# Designing a minibinder against a Sphingomonas VapC family toxin

The target is a VapC family toxin from a type II toxin-antitoxin system of Sphingomonas.

Target sequence: MRLLLDTHFLIWMVIDPGEIGRREKVLISRNDLVVSPVSIWELRNKWQKHGGNKSRRDLLDPSVALAYVIGTGLELAPLTGEDCAAALDTLMPHHDPFDEMLLIHAQRLGAKLLTRDTQLVDHPLAISA

Starting binder: NIPTLPEIVIALYLGQADAEEGLERAKGITEEEWEEIAEEARKQGHDPDQVRARYEFLARLWA

The two are predicted to dock like this:
Amino acid sequence: MRLLLDTHFLIWMVIDPGEIGRREKVLISRNDLVVSPVSIWELRNKWQKHGGNKSRRDLLDPSVALAYVIGTGLELAPLTGEDCAAALDTLMPHHDPFDEMLLIHAQRLGAKLLTRDTQLVDHPLAISA
Amino acid sequence: NIPTLPEIVIALYLGQADAEEGLERAKGITEEEWEEIAEEARKQGHDPDQVRARYEFLARLWA
Repeated sequence: MRLLLDTHFLIWMVIDPGEIGRREKVLISRNDLVVSPVSIWELRNKWQKHGGNKSRRDLLDPSVALAYVIGTGLELAPLTGEDCAAALDTLMPHHDPFDEMLLIHAQRLGAKLLTRDTQLVDHPLAISA
Repeated sequence: NIPTLPEIVIALYLGQADAEEGLERAKGITEEEWEEIAEEARKQGHDPDQVRARYEFLARLWA
């Protein structure tokens, strides 16, 4: 199947692959990986607001993240205007706009969102190891 | 029947191998060995650059 990375997994792959657990590594090794521009946009938002705060572990320069995706041959799936207007078939338990767009993108791609978020792991489009 | 180095690396690329075992058996690949892997990848209809990129990604992930 295709695994759409949530933004935290993208950050860990770039700067802290040791954070990724063995069961997650096994899941990743058996499937194709996809990155959404939604994650690059989320990184941009955090980077603009907090890029000087060295204590934040959820920060990554979006240009560095993009270069990593290109350099490692990970698929960067385009996001369309139709995706941005689309509705989820199954509603989310909360309203984080980045998580919502990641799930909508996964829905169109026929992918599953790889996440550790306990509020998302029961969603039909989410997967955790 | 012991798989060859190209067979191990291509199985890793296809998600058909145990990654920890396959990476251990396929570590220390020389550029000459990459030429052999590339030839086998082409015979099987795979892009050799993508096969190598996937191996390097998995090797970094499992380090």

Every structure and every effect on binding described here is a computer prediction, not a measurement.

## A19I

What happens when Ala19, in the binder's second helix, becomes isoleucine? Predicted affinity is lower than for the starting design, which remains the incumbent, the best design so far. Alanine only grazes the target's Ser29, whereas isoleucine rests against it. The added contact does not explain the loss, though a branched side chain may fit this spot poorly.

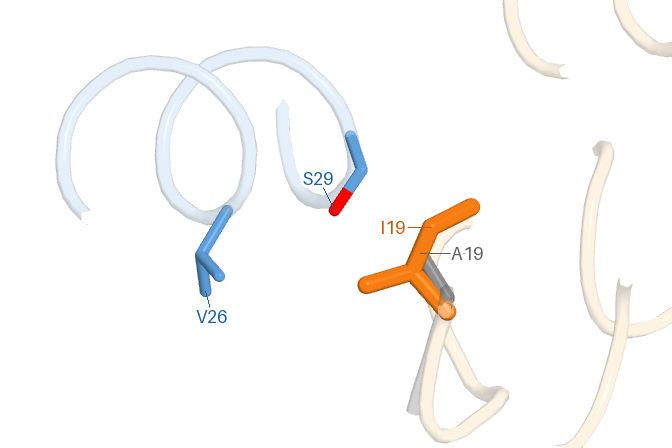
A19I near the target's Val26 and Ser29, with the old side chain gray, the new one orange and target residues blue. The close-ups each come from a single predicted structure, whose polar contacts are dashed; the discussion ignores those that don't recur across predictions.

## R54M/R60M

Can methionines replace Arg54 and Arg60 in the binder's fourth helix? The pair is predicted to impair binding severely. In the incumbent, Arg54 hydrogen-bonds to the target backbone at Ile28, Ser29 and Asn31, and Arg60 does so at Met13 and Val14. Methionine's side chain cannot donate such bonds, and the mutant has no reliable placement on the target. The loss cannot be apportioned between the substitutions.

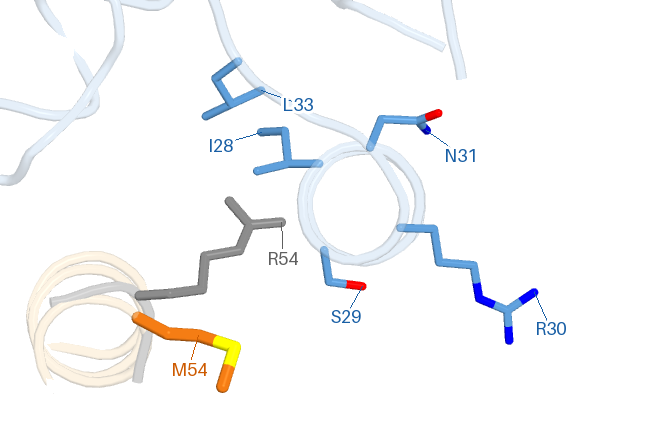
R54M, with the mutant overlaid on the earlier design's pose, beside target residues Ile28 to Asn31 and Leu33.

## A53S

Does a hydroxyl group matter at position 53 of the fourth helix? A53S leaves predicted affinity about the same, and the incumbent stays. Serine, like alanine, is short and only brushes the target's Thr72.

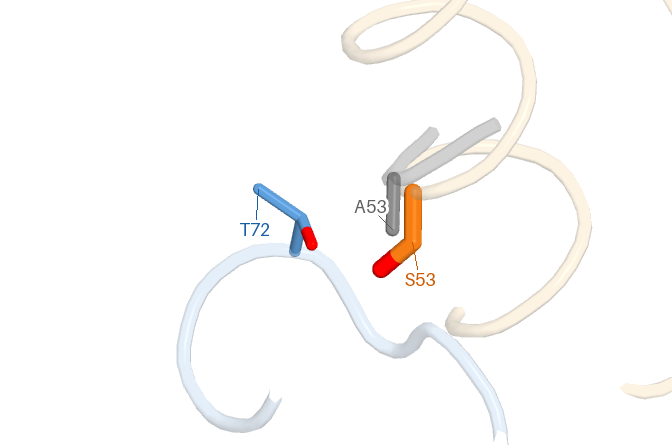
A53S beside the target's Thr72.

## F57P

How does the binder respond to proline in place of Phe57? Predicted affinity is far lower. The phenylalanine ring, on the fourth helix, nestles among the target's hydrophobic Met13, Ile28, Leu33 and Leu74. Proline gives up these contacts and meets Thr72 instead, as does the binder's Ala53. The likely cost is an emptied hydrophobic patch, perhaps compounded by proline distorting the helix.

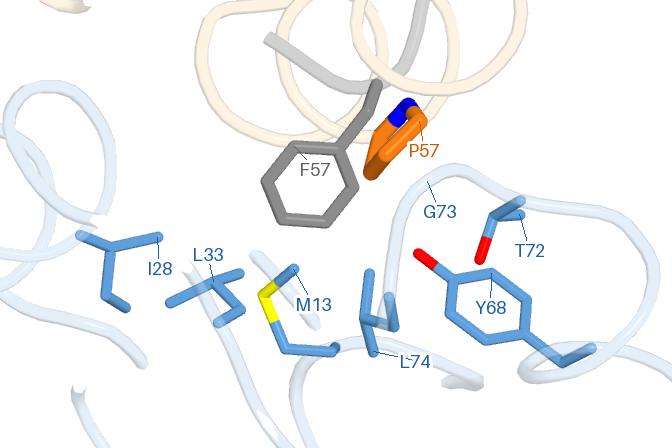
F57P among target residues including Met13, Ile28, Leu33, Thr72 and Leu74.

## W62F

What does a smaller aromatic ring do near the end of the fourth helix? W62F is predicted to improve binding, and this mutant becomes the incumbent. Tryptophan lies against the target's Lys25 and Val26, while phenylalanine keeps Lys25 and trades Val26 for Ser29. The compact ring may sit more comfortably along this target helix.

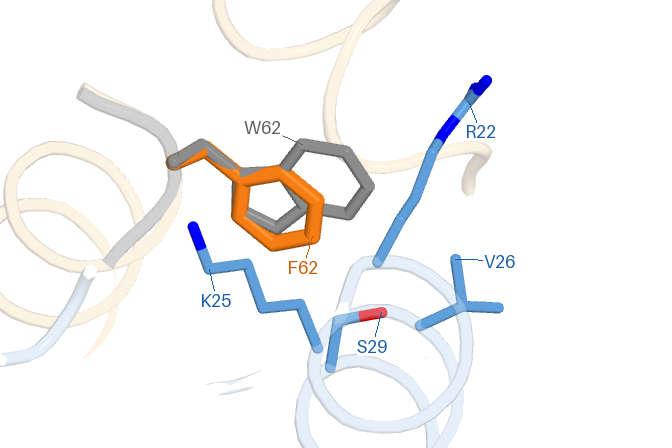
W62F with the target's Arg22, Lys25, Val26 and Ser29.

## G15V

What if the binder's loop residue Gly15 becomes valine? The substitution is predicted to diminish binding sharply. Glycine skims the target's Ser29 and Arg30. Valine presses on Arg30, but the binder's Arg54 loses its hydrogen bonds to the backbone of Ile28 and Asn31. Added bulk or a stiffer loop plausibly shifts the binder out of register.

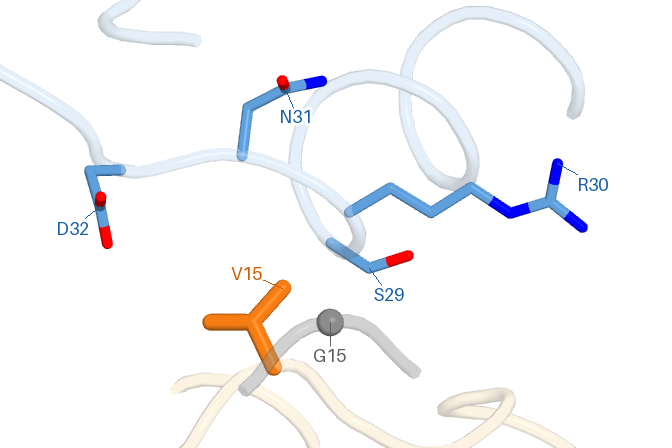
G15V beside the target's Ser29, Arg30, Asn31 and Asp32.

## A17D/A19L

How do aspartate at loop position 17 and leucine at position 19 fare together? Predicted affinity falls far below the incumbent's. Before the change, Ala17 has no consistent target contact and Ala19 just reaches the target's Ser29. Afterwards, the model cannot place the binder with confidence. Leucine may repeat isoleucine's difficulty, but the aspartate could also be responsible.

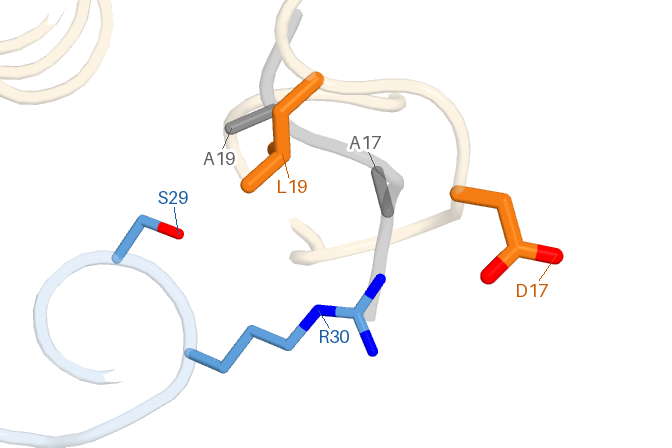
A17D/A19L near the target's Ser29 and Arg30.

## A19S

And if Ala19 becomes the small, polar serine? A19S is predicted to impair binding greatly. A glancing contact with the target's Ser29 becomes a hydrogen bond, yet the binder's Arg54 loses its bonds to Ile28 and Asn31, and its Phe57 parts from Leu74. The new bond seems to come at the expense of better interactions. Since isoleucine also loses here, position 19 appears to prefer a side chain that is both small and nonpolar.

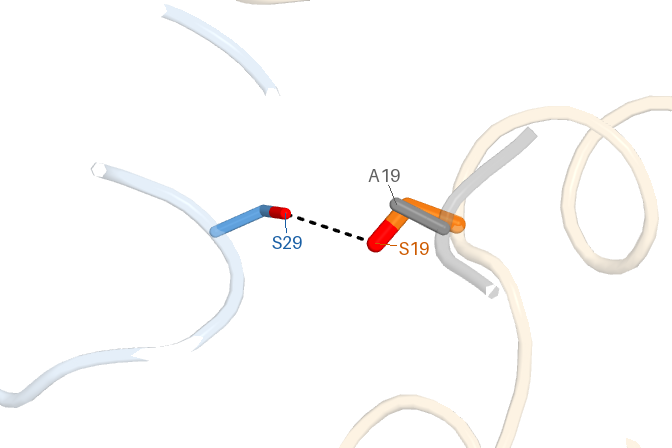
A19S beside the target's Ser29.

## A53K

What does a long, positively charged side chain do at position 53? A53K is predicted to boost binding and joins W62F in the incumbent. Lysine lies against the target's Thr72, which alanine and serine hardly reach. Its length probably supplies the extra contact, and its charge may suit the carbonyls at the end of that target helix, though no hydrogen bond is seen.

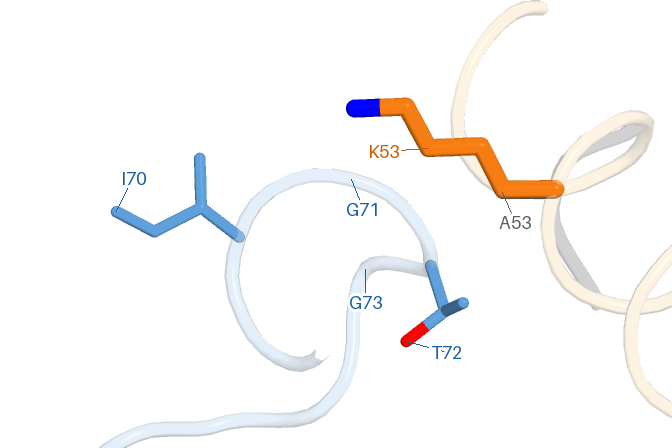
A53K next to the target's Ile70, Gly71, Thr72 and Gly73.

## A19R/F57T

What follows from arginine at position 19 combined with threonine at 57? Predicted affinity is much lower, and no dependable binding arrangement emerges. The mutant removes both the alanine near the target's Ser29 and the ring that covers Met13, Ile28, Leu33 and Leu74. Both positions have already proved sensitive, so either substitution could be to blame.

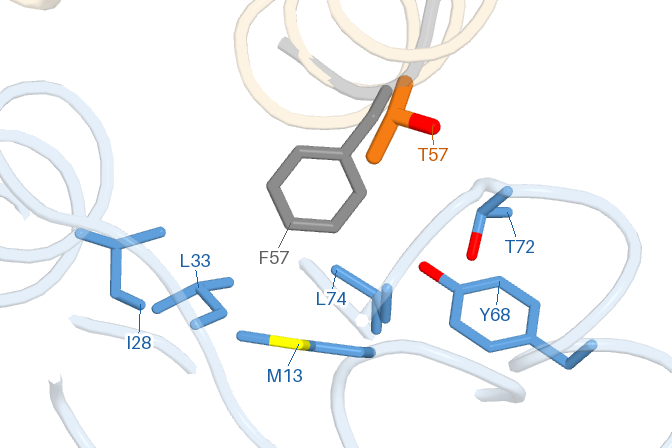
F57T, with the mutant overlaid on the earlier design's pose, among the target's Met13, Ile28, Leu33, Tyr68, Thr72 and Leu74.

## Q50K

How does lysine compare with Gln50 in the fourth helix? Predicted binding is essentially unchanged, so Q50K is not kept. Glutamine makes only faint contact with the target's Gly73, and lysine makes no lasting contact at all. That touch evidently contributes little.

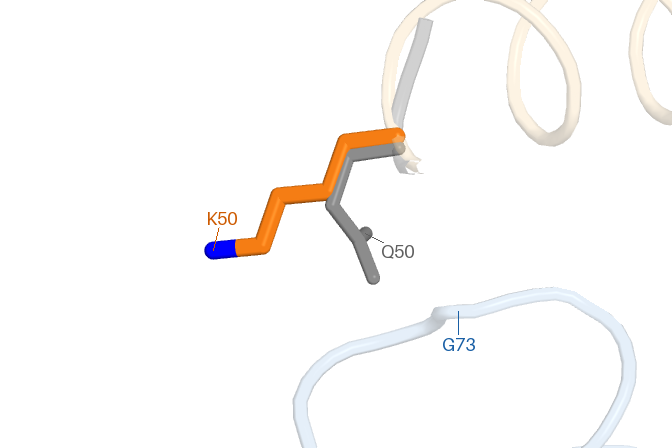
Q50K near the target's Gly73.

## E20D/R54E

What if the binder's Glu20 shortens to aspartate while Arg54 reverses its charge? E20D/R54E is predicted to diminish binding drastically, leaving the binder's placement uncertain. In the incumbent, Glu20 forms a salt bridge from the second helix to the target's Arg22, a gap that aspartate might struggle to span. Glutamate at 54 cannot donate hydrogen bonds to the target backbone as arginine does. The effects cannot be separated here.

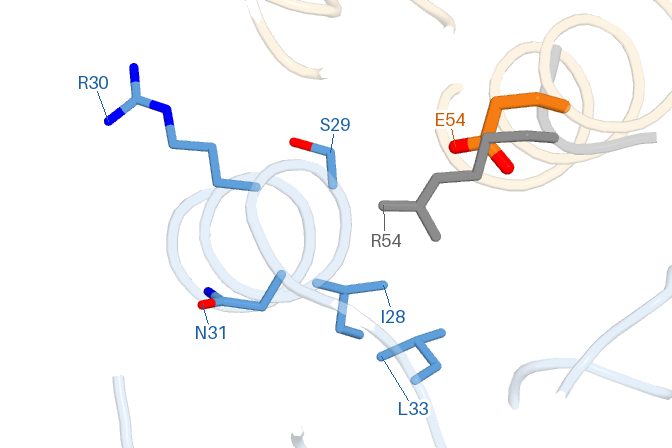
R54E facing target residues Ile28 to Asn31 and Leu33.

## Q50L/E56F

What comes of making Gln50 and Glu56 hydrophobic, both in the fourth helix? Predicted affinity is higher, and Q50L/E56F enters the incumbent alongside W62F and A53K. Leucine grazes the target's Gly73 much as glutamine does, and neither residue at 56 holds a stable target contact. The contacts therefore do not explain the gain, and neither substitution can be credited alone.

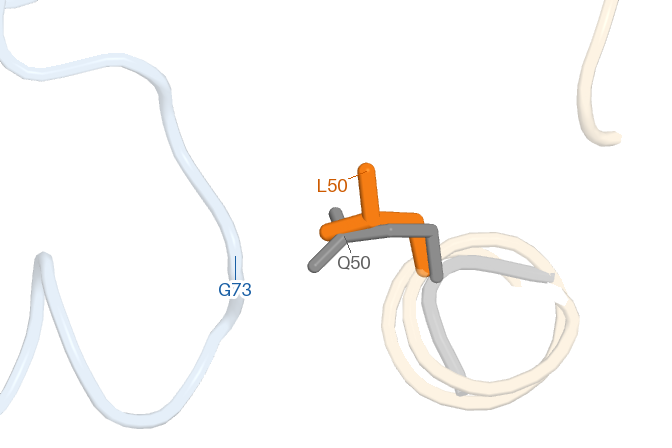
Q50L near the target's Gly73.

## R54Q

Can glutamine, a neutral hydrogen-bond donor, stand in for Arg54? On its own, R54Q is predicted to impair binding heavily. The bonds to the target backbone at Ile28, Ser29 and Asn31 vanish, glutamine finds no lasting partner, and the binder's Lys53 loses a contact it makes with Gly71 in the incumbent. This single substitution isolates the importance of Arg54. Its reach and positive, hydrogen-rich tip probably suit the carbonyls where the target helix ends.

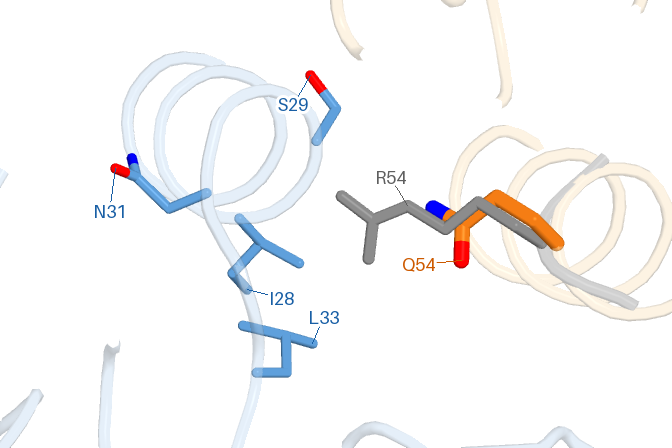
R54Q with the target's Ile28, Ser29, Asn31 and Leu33.

## A17S/K53E

How does the binder fare with serine at 17 and glutamate at 53? Predicted affinity drops steeply. Serine brushes the target's Arg30 just as alanine does in the incumbent. Glutamate keeps lysine's contact with Thr72 but loses Gly71. A negative charge near the carbonyls of that helix end is a plausible cause, although an effect of A17S cannot be excluded.

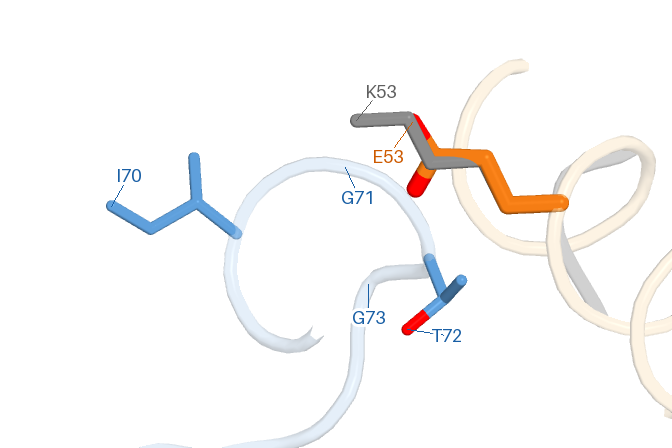
K53E next to the target's Ile70, Gly71, Thr72 and Gly73.

## A17G

What happens when Ala17 loses its methyl group? A17G makes no appreciable difference to predicted binding, and the incumbent stands. The faint contact with the target's Arg30 disappears, which suggests it matters little.

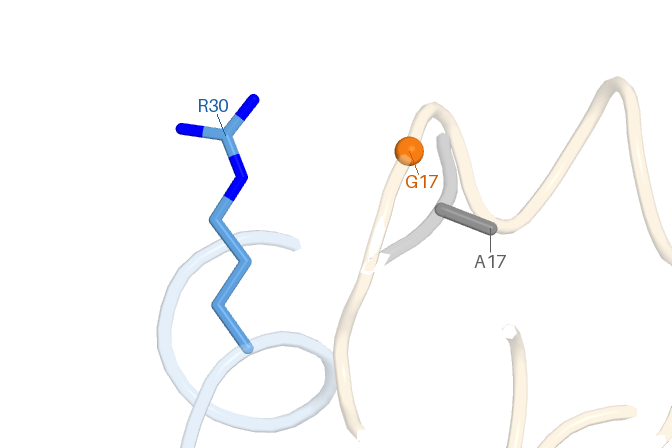
A17G near the target's Arg30.

## Q50L/A53K/E56F/W62F

The best design overall carries these substitutions. Its predicted affinity is far higher than the starting binder's, and its interface is modelled with confidence.

Final binder: NIPTLPEIVIALYLGQADAEEGLERAKGITEEEWEEIAEEARKQGHDPDLVRKRYFFLARLFA

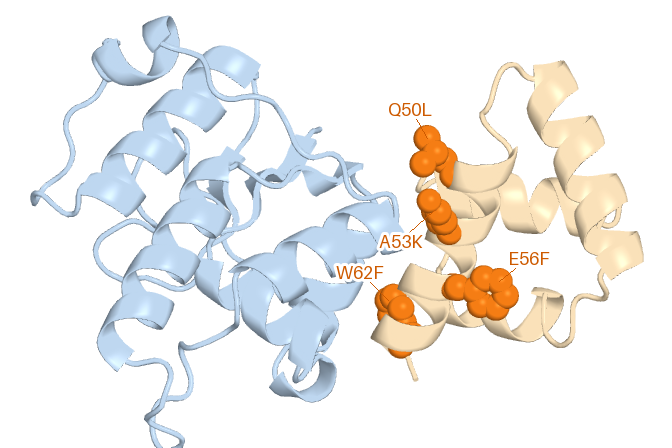
The whole final complex, with the target pale blue, the binder pale orange and side chains that differ from the start as orange spheres.

## What this target wants from a binder

The predictions favor an interface carried by the binder's fourth helix. Position 57 calls for a large hydrophobic side chain, here phenylalanine, over the target's Met13, Ile28, Leu33 and Leu74. Position 54 calls for arginine, bonding to the backbone of Ile28, Ser29 and Asn31.

Around this core, the predictions favor phenylalanine over tryptophan at 62, against the target's Lys25 and Ser29, and lysine at 53, against Gly71 and Thr72. Leu50 and Phe56 are favored as a pair, for reasons that remain unclear.

Other binder residues support the modelled interface but are never changed alone. Arg60 bonds to the backbone of the target's Met13 and Val14 and touches Pro17, while Glu20 pairs with Arg22. Leu58 meets Ser29, and Leu61 lies against Lys25 and Ile28, with a backbone hydrogen bond to Lys25.

Near the target's Ser29 and Arg30, the predictions favor keeping the binder's Gly15 and Ala19, with alanine or glycine at 17. They argue against bulk at 15 or 19, a polar group at 19, proline at 57, any of the tested replacements for Arg54 and, less certainly, a negative charge at 53. A new contact is no bargain if it dislodges Arg54 or Phe57.